The target was the SbsA Ig-like domain-containing protein from a Poribacteria bacterium, possibly a single domain of it.

Target sequence: MAGSPVRRWARAAPGVALAALISVLHVGCDGDSDGVDLGDVTPPSVLATSPMAGDEAGPDVRLTVVFDEDVDSGSAADGISLIGVAGSVAYDAPTRTAAFEPDEPLDPGAYTLSIRSVRDLAGNVMVGAVTVSFVVR

Starting nanobody, numbered sequentially along the chain: EVQLVESGGGLVQPGGSLRLSCAASDYTFSTYNMGWYRQAPGKGREFVAAISTSGNTAYADSVKGRFTISRDNSKNTVYLQMNSLRAEDTAVYYCAAFDSYGDLEAYWGQGTQVTVSS

Here is the predicted structure of the unmutated complex.
Amino acid sequence: MAGSPVRRWARAAPGVALAALISVLHVGCDGDSDGVDLGDVTPPSVLATSPMAGDEAGPDVRLTVVFDEDVDSGSAADGISLIGVAGSVAYDAPTRTAAFEPDEPLDPGAYTLSIRSVRDLAGNVMVGAVTVSFVVR
Amino acid sequence: EVQLVESGGGLVQPGGSLRLSCAASDYTFSTYNMGWYRQAPGKGREFVAAISTSGNTAYADSVKGRFTISRDNSKNTVYLQMNSLRAEDTAVYYCAAFDSYGDLEAYWGQGTQVTVSS
């Protein structure tokens, strides 16, 4: 598979991360809320999943991920997967819950739900990845 | 390790209210996300509500607007205020504390029975 690195990412890193980091460090000195409300500099995190790690589930199991704050629905769709299983992700902002919908009912077996690179509405990206392993029977 | 003890369950009529409490035995309580799950007879355990270390909350659709999760880190306690109770809320309610390192693992309480029946 010639997955050409045309998935090229923007090596567009002019202006480099260093400047951004320094700006973040200096923001705390103002104490004013003028211009920038930095109330959300905290990355999103996973609050809960269903199933939980180690659970046994039936073939009708709902696969859900609950976040501690609103997240960007596109990033949730890109970042949530059931490894080796085709499906789609729907995000419900009022409940802060993403659901993974397999294209086909799940066969009995072991599965791993993976959550990575999901960002909140302020642009903060979750730290690390979360995996949840469970069994369908 | 975290030991969790639920209380506050009981029998209540439809439309009534109950407040569940979950006390943790560990001074590191403030470092855990906390949640409530429930299990009705013959069904799998389902998510009800969760609250992060910073106080952000999330709820299952079936309980949003009726249930409120809160935490008091000074008392190592998480609460679930349950209003407008319905027969389908009948279940054993479990408190959970989530250790977010690596795989998402939970510590569970023993459960407290909530029965909504006239």

All structures and binding effects described here were computed, and none was measured.

## Candidate 1: F98Y

F98Y was predicted to improve binding greatly. In the nanobody's CDR3, Phe98 had packed against Met52 in a target loop. Tyr98 kept that contact, added packing against the target's strand residue Leu47, and hydrogen-bonded to the Leu47 backbone. Tyrosine differs from phenylalanine only by a hydroxyl, so the gain probably came from adding a polar anchor while keeping the ring. Although the binder's Asn56 stopped packing against the target's Asp68, this candidate became the current lead.

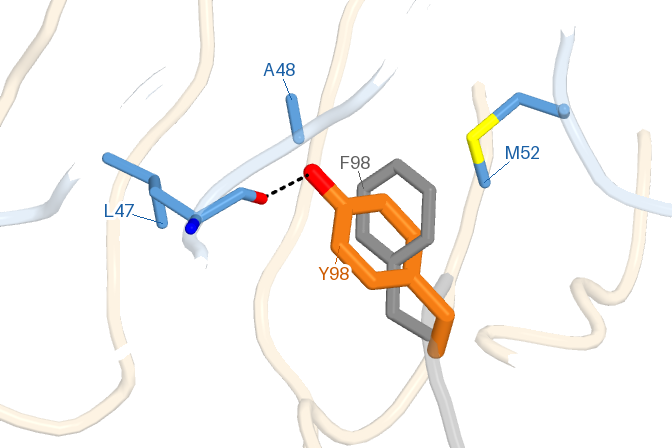
F98Y beside target Leu47, Ala48 and Met52, with the old side chain in gray, the new one in orange and target residues in blue. Here and below, any dashes link polar atoms that lie close in one sampled model; the discussion ignores those that don't recur across predictions.

## Candidate 2: Y32G and G102Q

Engineered into the current lead, Y32G and G102Q sharply loosened predicted binding. Position 32 in CDR1 had no steady target contact before or after. In CDR3, Gly102 had formed a backbone-to-backbone hydrogen bond with the target's Thr131, whereas Gln102 made no lasting contact.

The pose shifted. The binder's Tyr98 lost its bond to target Leu47, and its Leu104 left target Thr49 and Val130. New contacts from binder Asn33 to target Val46 and binder Ala96 to target Met52 evidently did not compensate. Neither mutation could be blamed individually, and both were discarded.

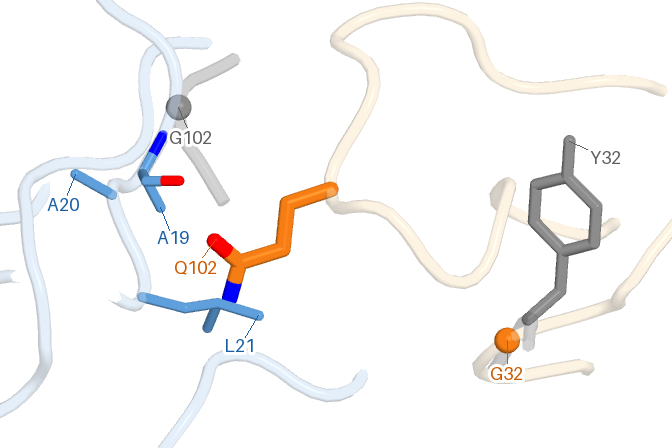
G102Q and Y32G, with the old binder laid onto the new pose and target Ala19, Ala20 and Leu21 drawn.

## Candidate 3: Y32N and S100R

With Y32N and S100R, computed binding deteriorated greatly versus the current lead. Asn32, like the tyrosine it replaced, had no steady target contact. In CDR3, Ser100 had grazed the target's Val46 and Val130, while Arg100 packed against its Ser45. The pose moved, separating binder Asp61 from target Thr95 and binder Leu104 from target Thr49. Tyr32 may have supported the binding loops indirectly, but paired mutations could not establish that. The lead was unchanged.

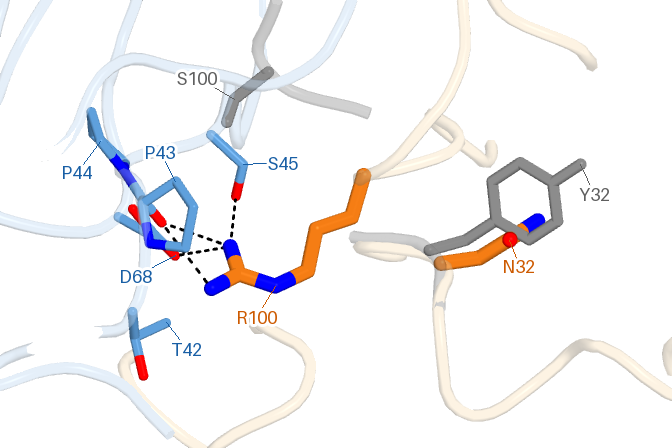
S100R and Y32N, with the old binder laid onto the new pose near target Pro44, Ser45 and Asp68.

## Candidate 4: D103T

D103T was worth a look because it improved modelled binding. Both the old aspartate and the new threonine in CDR3 only brushed the target's Ala53, Thr131 and Val132, so the contacts did not explain the gain. The pose did shift, and removing a negative charge may have helped beside an acid-rich target. This candidate became the current lead.

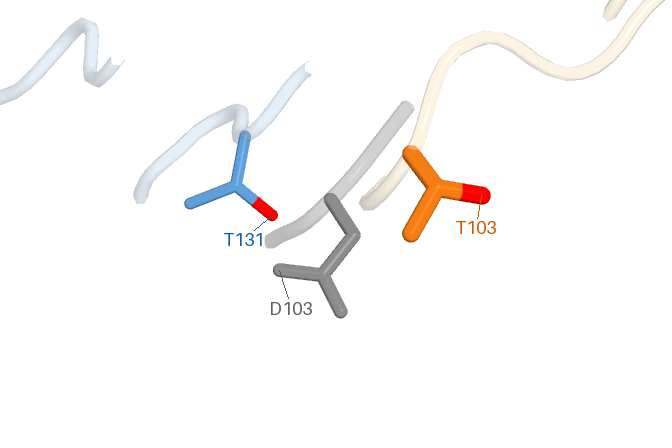
D103T beside the target's Thr131.

## Candidate 5: N56I and D99N

N56I and D99N together strengthened predicted binding. In CDR2, Asn56 had sat at the fringe of the target's Leu47 and Asp68, and Ile56 packed against Asp68. In CDR3, Asp99 had grazed the target's Trp9, while Asn99 had no steady contact. Better packing or the removal of another negative charge could have contributed, and the two effects were not separated. Both mutations were carried into the current lead.

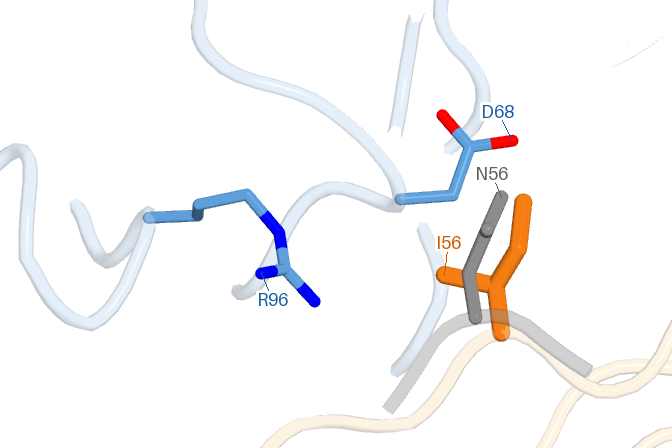
N56I beside the target's Asp68 and Arg96.

## Candidate 6: G102I

Introduced into the current lead, G102I left predicted binding about the same. Isoleucine gave up the glycine's backbone bond to target Thr131 and only skimmed that residue, Ala129 and Val130. Elsewhere, binder Leu104 gained packing on target Met52, while binder Asn33 lost it on target Leu47. The backbone bond thus appeared dispensable, at least when other contacts could adjust. The lead kept Gly102.

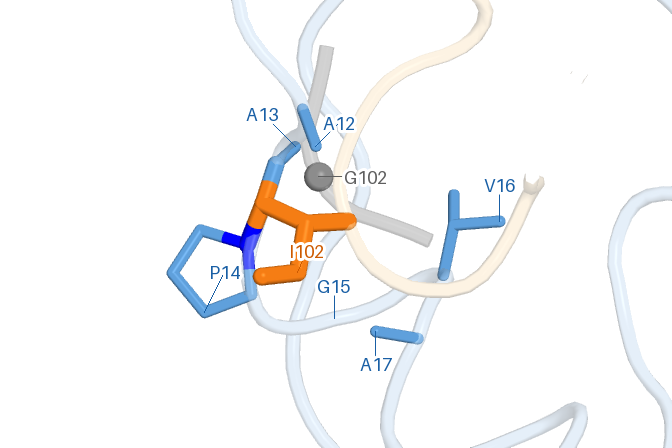
G102I, with the old binder laid onto the new pose and target Ala12 through Ala17 drawn.

## Candidate 7: N33P and L104F

With N33P and L104F, modelled binding fell far below that of the current lead. In CDR1, Asn33 had packed against the target's Leu47, which Pro33 hardly reached. In CDR3, Leu104 had packed against target Thr49, Val130 and Val132. Phe104 kept these, added Val46, Ala48 and Met52, and formed a backbone bond with Thr131.

A broader footprint therefore did not guarantee a better prediction. Proline restricts the backbone and may have distorted CDR1, but it was not tested alone. Both mutations were dropped.

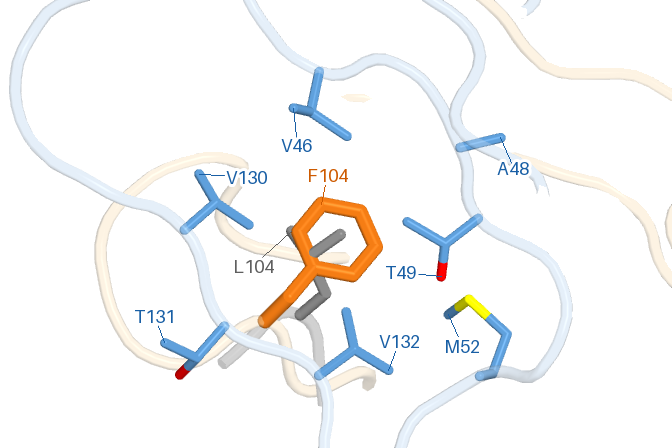
L104F among target Val46, Ala48, Thr49, Met52 and Val130 through Val132.

## Candidate 8: S100R

S100R on its own was worth a look because it impaired predicted binding. Ser100 had lightly touched the target's Ser45, Val46 and Val130, while arginine grazed only Val46. The binder also lost the packing of Asn33 on target Leu47 and of Leu104 on target Thr49. The latter loss had also occurred in candidate 3, suggesting that a long, charged side chain here disturbed the seating of CDR3. The lead retained serine.

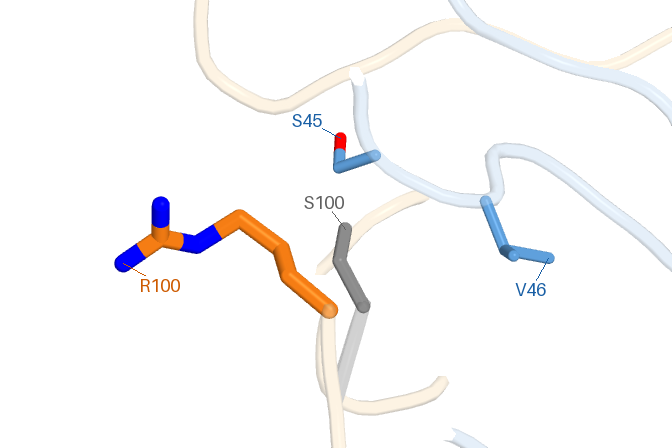
S100R beside the target's Ser45 and Val46.

## Candidate 9: Y101Q

Y101Q had little effect on computed binding. Tyrosine and glutamine at this CDR3 position both made only glancing contact with the target's Val130, so the ring was probably contributing little. The binder's Asn33 again lost its packing on target Leu47, this time without an evident penalty. The mutation was not adopted.

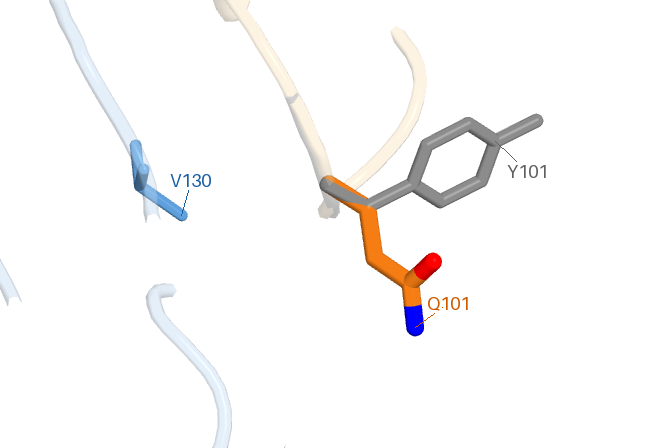
Y101Q beside the target's Val130.

## Candidate 10: I56V

Built into the current lead, I56V preserved predicted binding. Valine packed against the target's Asp68 just as isoleucine had. Both are branched and nonpolar, and isoleucine's extra carbon appeared unnecessary for this contact. With nothing gained, the lead kept Ile56.

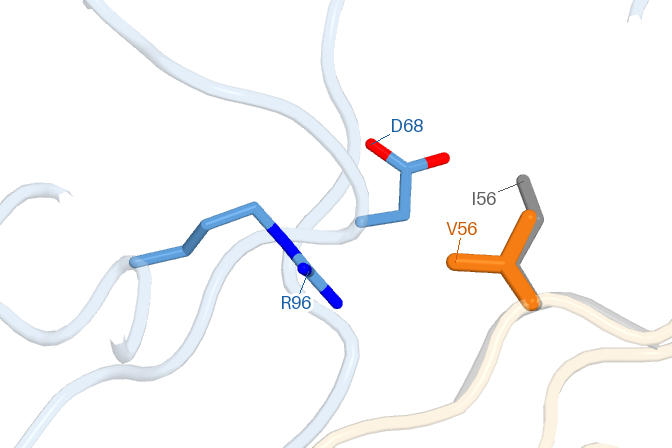
I56V beside the target's Asp68 and Arg96.

## Candidate 11: E105M

With E105M, modelled binding held steady versus the current lead. In CDR3, Glu105 had skimmed the target's Ala53, and methionine packed against it. That small loop residue may have offered too little surface to matter. The result also showed that removing a negative charge was not always rewarded. Glu105 stayed.

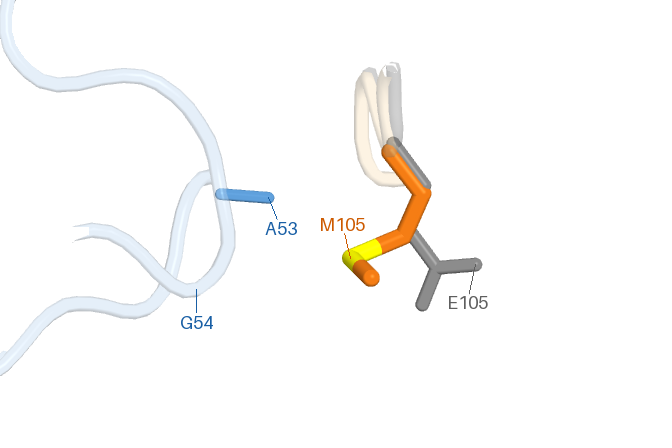
E105M beside the target's Ala53 and Gly54.

## Candidate 12: Y98I

Y98I was worth a look because it severely impaired predicted binding. Isoleucine still packed against the target's Met52 but could not supply tyrosine's hydrogen bond to the Leu47 backbone. The binder also lost the salt bridge from its framework Arg45 to target Asp55, and the backbone bond from its Gly102 to target Thr131. Nonpolar packing alone seemed insufficient at position 98, and the mutation was rejected.

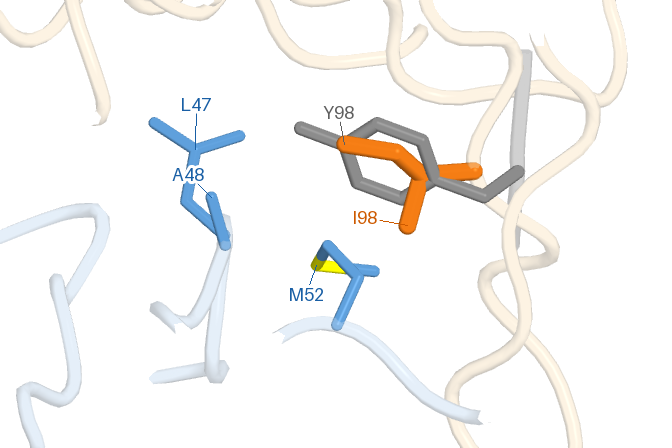
Y98I beside the target's Leu47, Ala48 and Met52.

## Candidate 13: Y98E

Y98E made little difference to predicted binding. Glutamate gave up tyrosine's contacts with target Leu47 and Met52, and instead hydrogen-bonded to Thr49 and the Ala53 backbone. In the shifted pose, binder Asn33 bonded to the backbone of target Val46 and Leu47, and binder Arg45 packed against target Met52, although binder Leu104 left target Thr49.

An aromatic ring was apparently not essential at position 98 if another set of hydrogen bonds could form. The lead kept Tyr98.

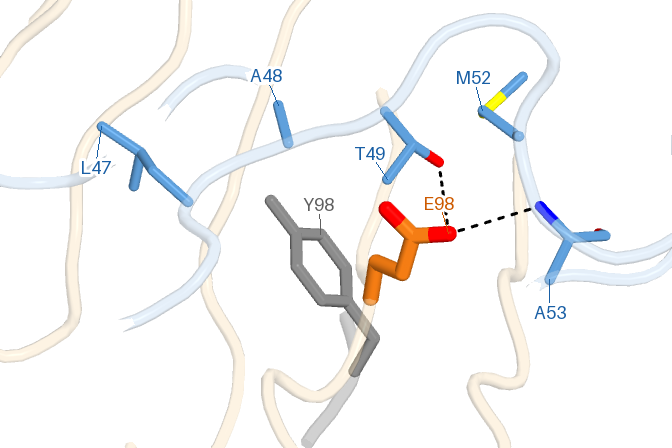
Y98E among the target's Leu47, Ala48, Thr49, Met52 and Ala53.

## Candidate 14: I56V and Y98V

Engineered into the current lead, I56V and Y98V greatly loosened computed binding. Val56 maintained the packing on target Asp68. Val98 touched target Met52 but lost the bond to Leu47. The pose shifted, with binder Thr103 and Leu104 gaining hydrogen bonds to target Thr131 and Leu104 leaving target Thr49. Because I56V alone had been neutral, Y98V was the likely cause. Neither was retained.

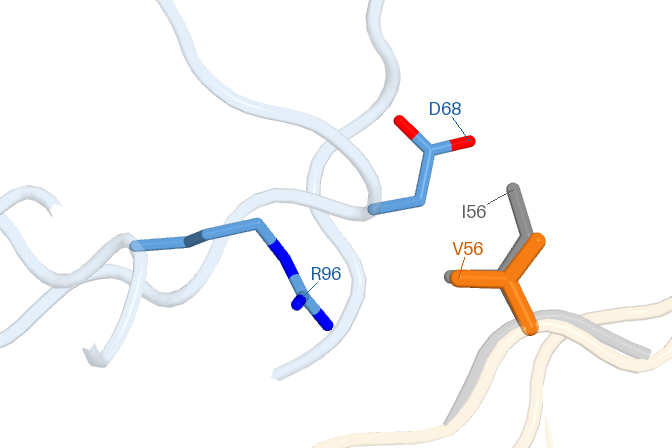
I56V, with the old binder laid onto the new pose beside target Asp68 and Arg96.

## Candidate 15: A50G

With A50G, predicted binding declined relative to the current lead. In CDR2, Ala50 had packed against the target's Leu47. Glycine scarcely reached it, and binder Asn33 lost its Leu47 contact too. The alanine methyl probably filled a small space against this hydrophobic side chain, and glycine may also have made the backbone more flexible. Ala50 was kept.

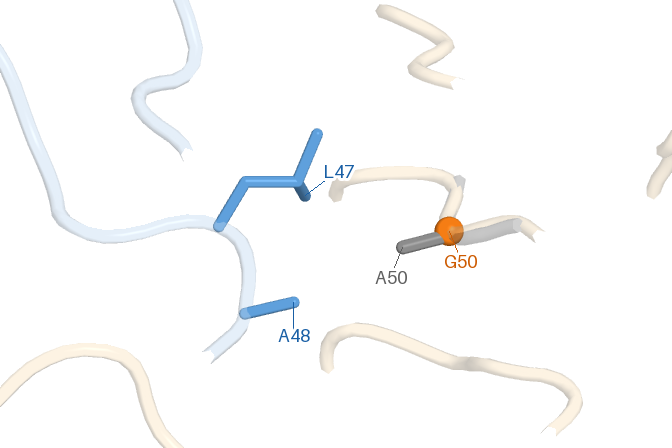
A50G beside the target's Leu47 and Ala48.

## Candidate 16: G102S

G102S was worth a look because it hardly moved modelled binding. Serine preserved the glycine's backbone bond to target Thr131. The binder's Leu104 gained packing on target Met52 and a backbone bond to Ala53, while its Asn33 lost contact with target Leu47. Together with G102I, this suggested that position 102 did not require glycine. The lead was unchanged.

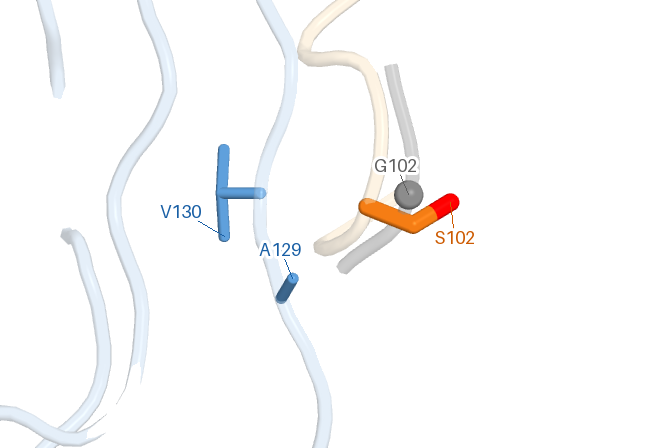
G102S beside the target's Ala129 and Val130.

## Candidate 17: T103D and L104F

T103D and L104F together had no appreciable effect on predicted binding. Asp103, like threonine, only brushed the target's Ala53, Thr131 and Val132. Phe104 kept leucine's packing on target Thr49 and Val130, lost Val132, and added Val46, Leu47, Ala48, Met52 and a backbone bond to Ala53. Binder Asn33 lost its packing on target Leu47.

Since T103D reversed an earlier gain, the phenylalanine may have offset that cost, though it was never tested alone. Its tolerance here also pointed toward N33P as the likelier problem in candidate 7. Neither mutation was adopted.

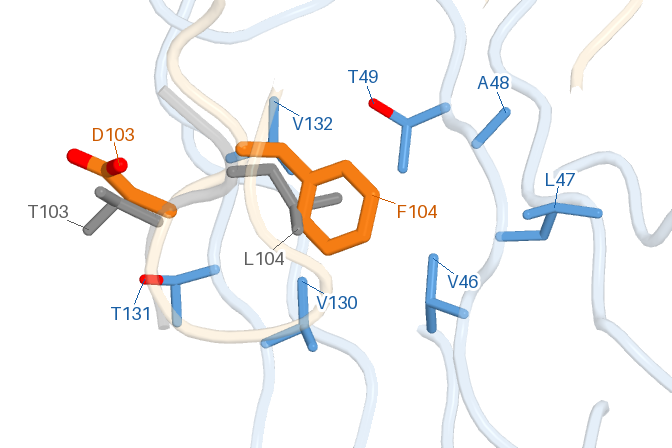
L104F and T103D near target Val46 through Thr49 and Val130 through Val132.

## Candidate 18: Y98L

Placed in the current lead, Y98L markedly loosened predicted binding. Leucine packed against the target's Ala48 and Met52 but made no hydrogen bond to Leu47. A new backbone bond from binder Leu104 to target Thr131 and packing of binder Ala106 on target Met52 did not make up the difference. As with isoleucine and valine, the missing polar group was the likely reason. The lead kept Tyr98.

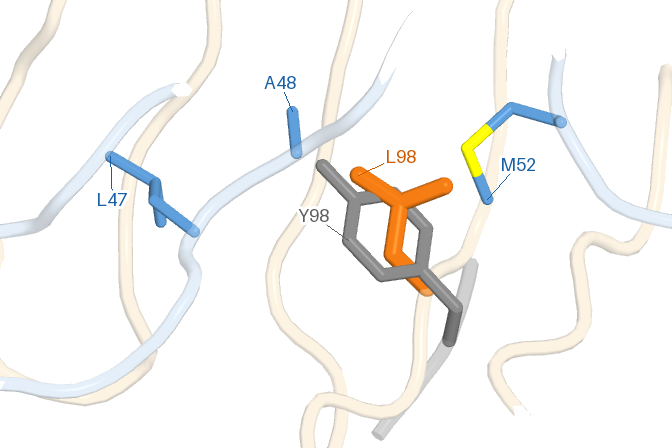
Y98L beside the target's Leu47, Ala48 and Met52.

## The resulting design

The best design was candidate 5, carrying N56I, F98Y, D99N and D103T. It had a confidently modelled interface and was predicted to bind far better than the starting nanobody.

Final sequence: EVQLVESGGGLVQPGGSLRLSCAASDYTFSTYNMGWYRQAPGKGREFVAAISTSGITAYADSVKGRFTISRDNSKNTVYLQMNSLRAEDTAVYYCAAYNSYGTLEAYWGQGTQVTVSS

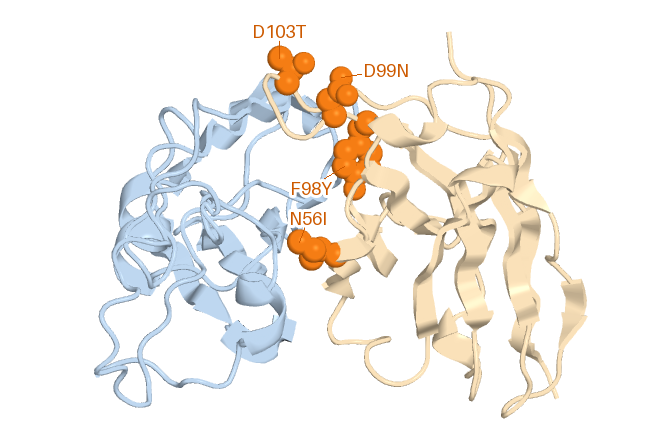
The whole final complex, with the target in pale blue, the binder in pale orange and side chains that differ from the start as orange spheres.

## What the predictions favored

The interface centred on the target's stretch from Leu47 to Met52. Here the predictions favored a binder side chain at position 98 that could hydrogen-bond to the target. Tyrosine did so while packing on Met52, and glutamate did about as well in a shifted pose. Phenylalanine, isoleucine, leucine and probably valine were much poorer.

Around that anchor, the binder's Ala50 supplied a methyl against target Leu47, and its Leu104 provided nonpolar packing on target Thr49, Val130 and Val132. Isoleucine or valine at binder position 56 served against target Asp68, and threonine was preferred to aspartate at 103. The tested single substitutions at binder positions 101, 102 and 105 made little difference.

The nanobody framework also carried the interface, although it was never varied. Its Tyr37 bonded to the target's Thr49 backbone and joined Trp108 in packing on target Met52. Its Phe47 covered target Ala48 and Val66, and its Arg45 paired with target Asp55. Binder Lys64 and, in CDR2, Thr57 hydrogen-bonded to target Pro94 and Arg96 respectively, while the like charges of binder Asp61 and target Asp92 remained close together.

The predictions argued against a purely nonpolar residue at binder position 98, glycine at 50 and arginine at 100. Replacing Tyr32 or putting proline at 33 also looked risky, though those changes appeared only in pairs. Overall, they favored a hydrogen-bonded anchor surrounded by close nonpolar packing, and extra contacts alone were no assurance of a gain.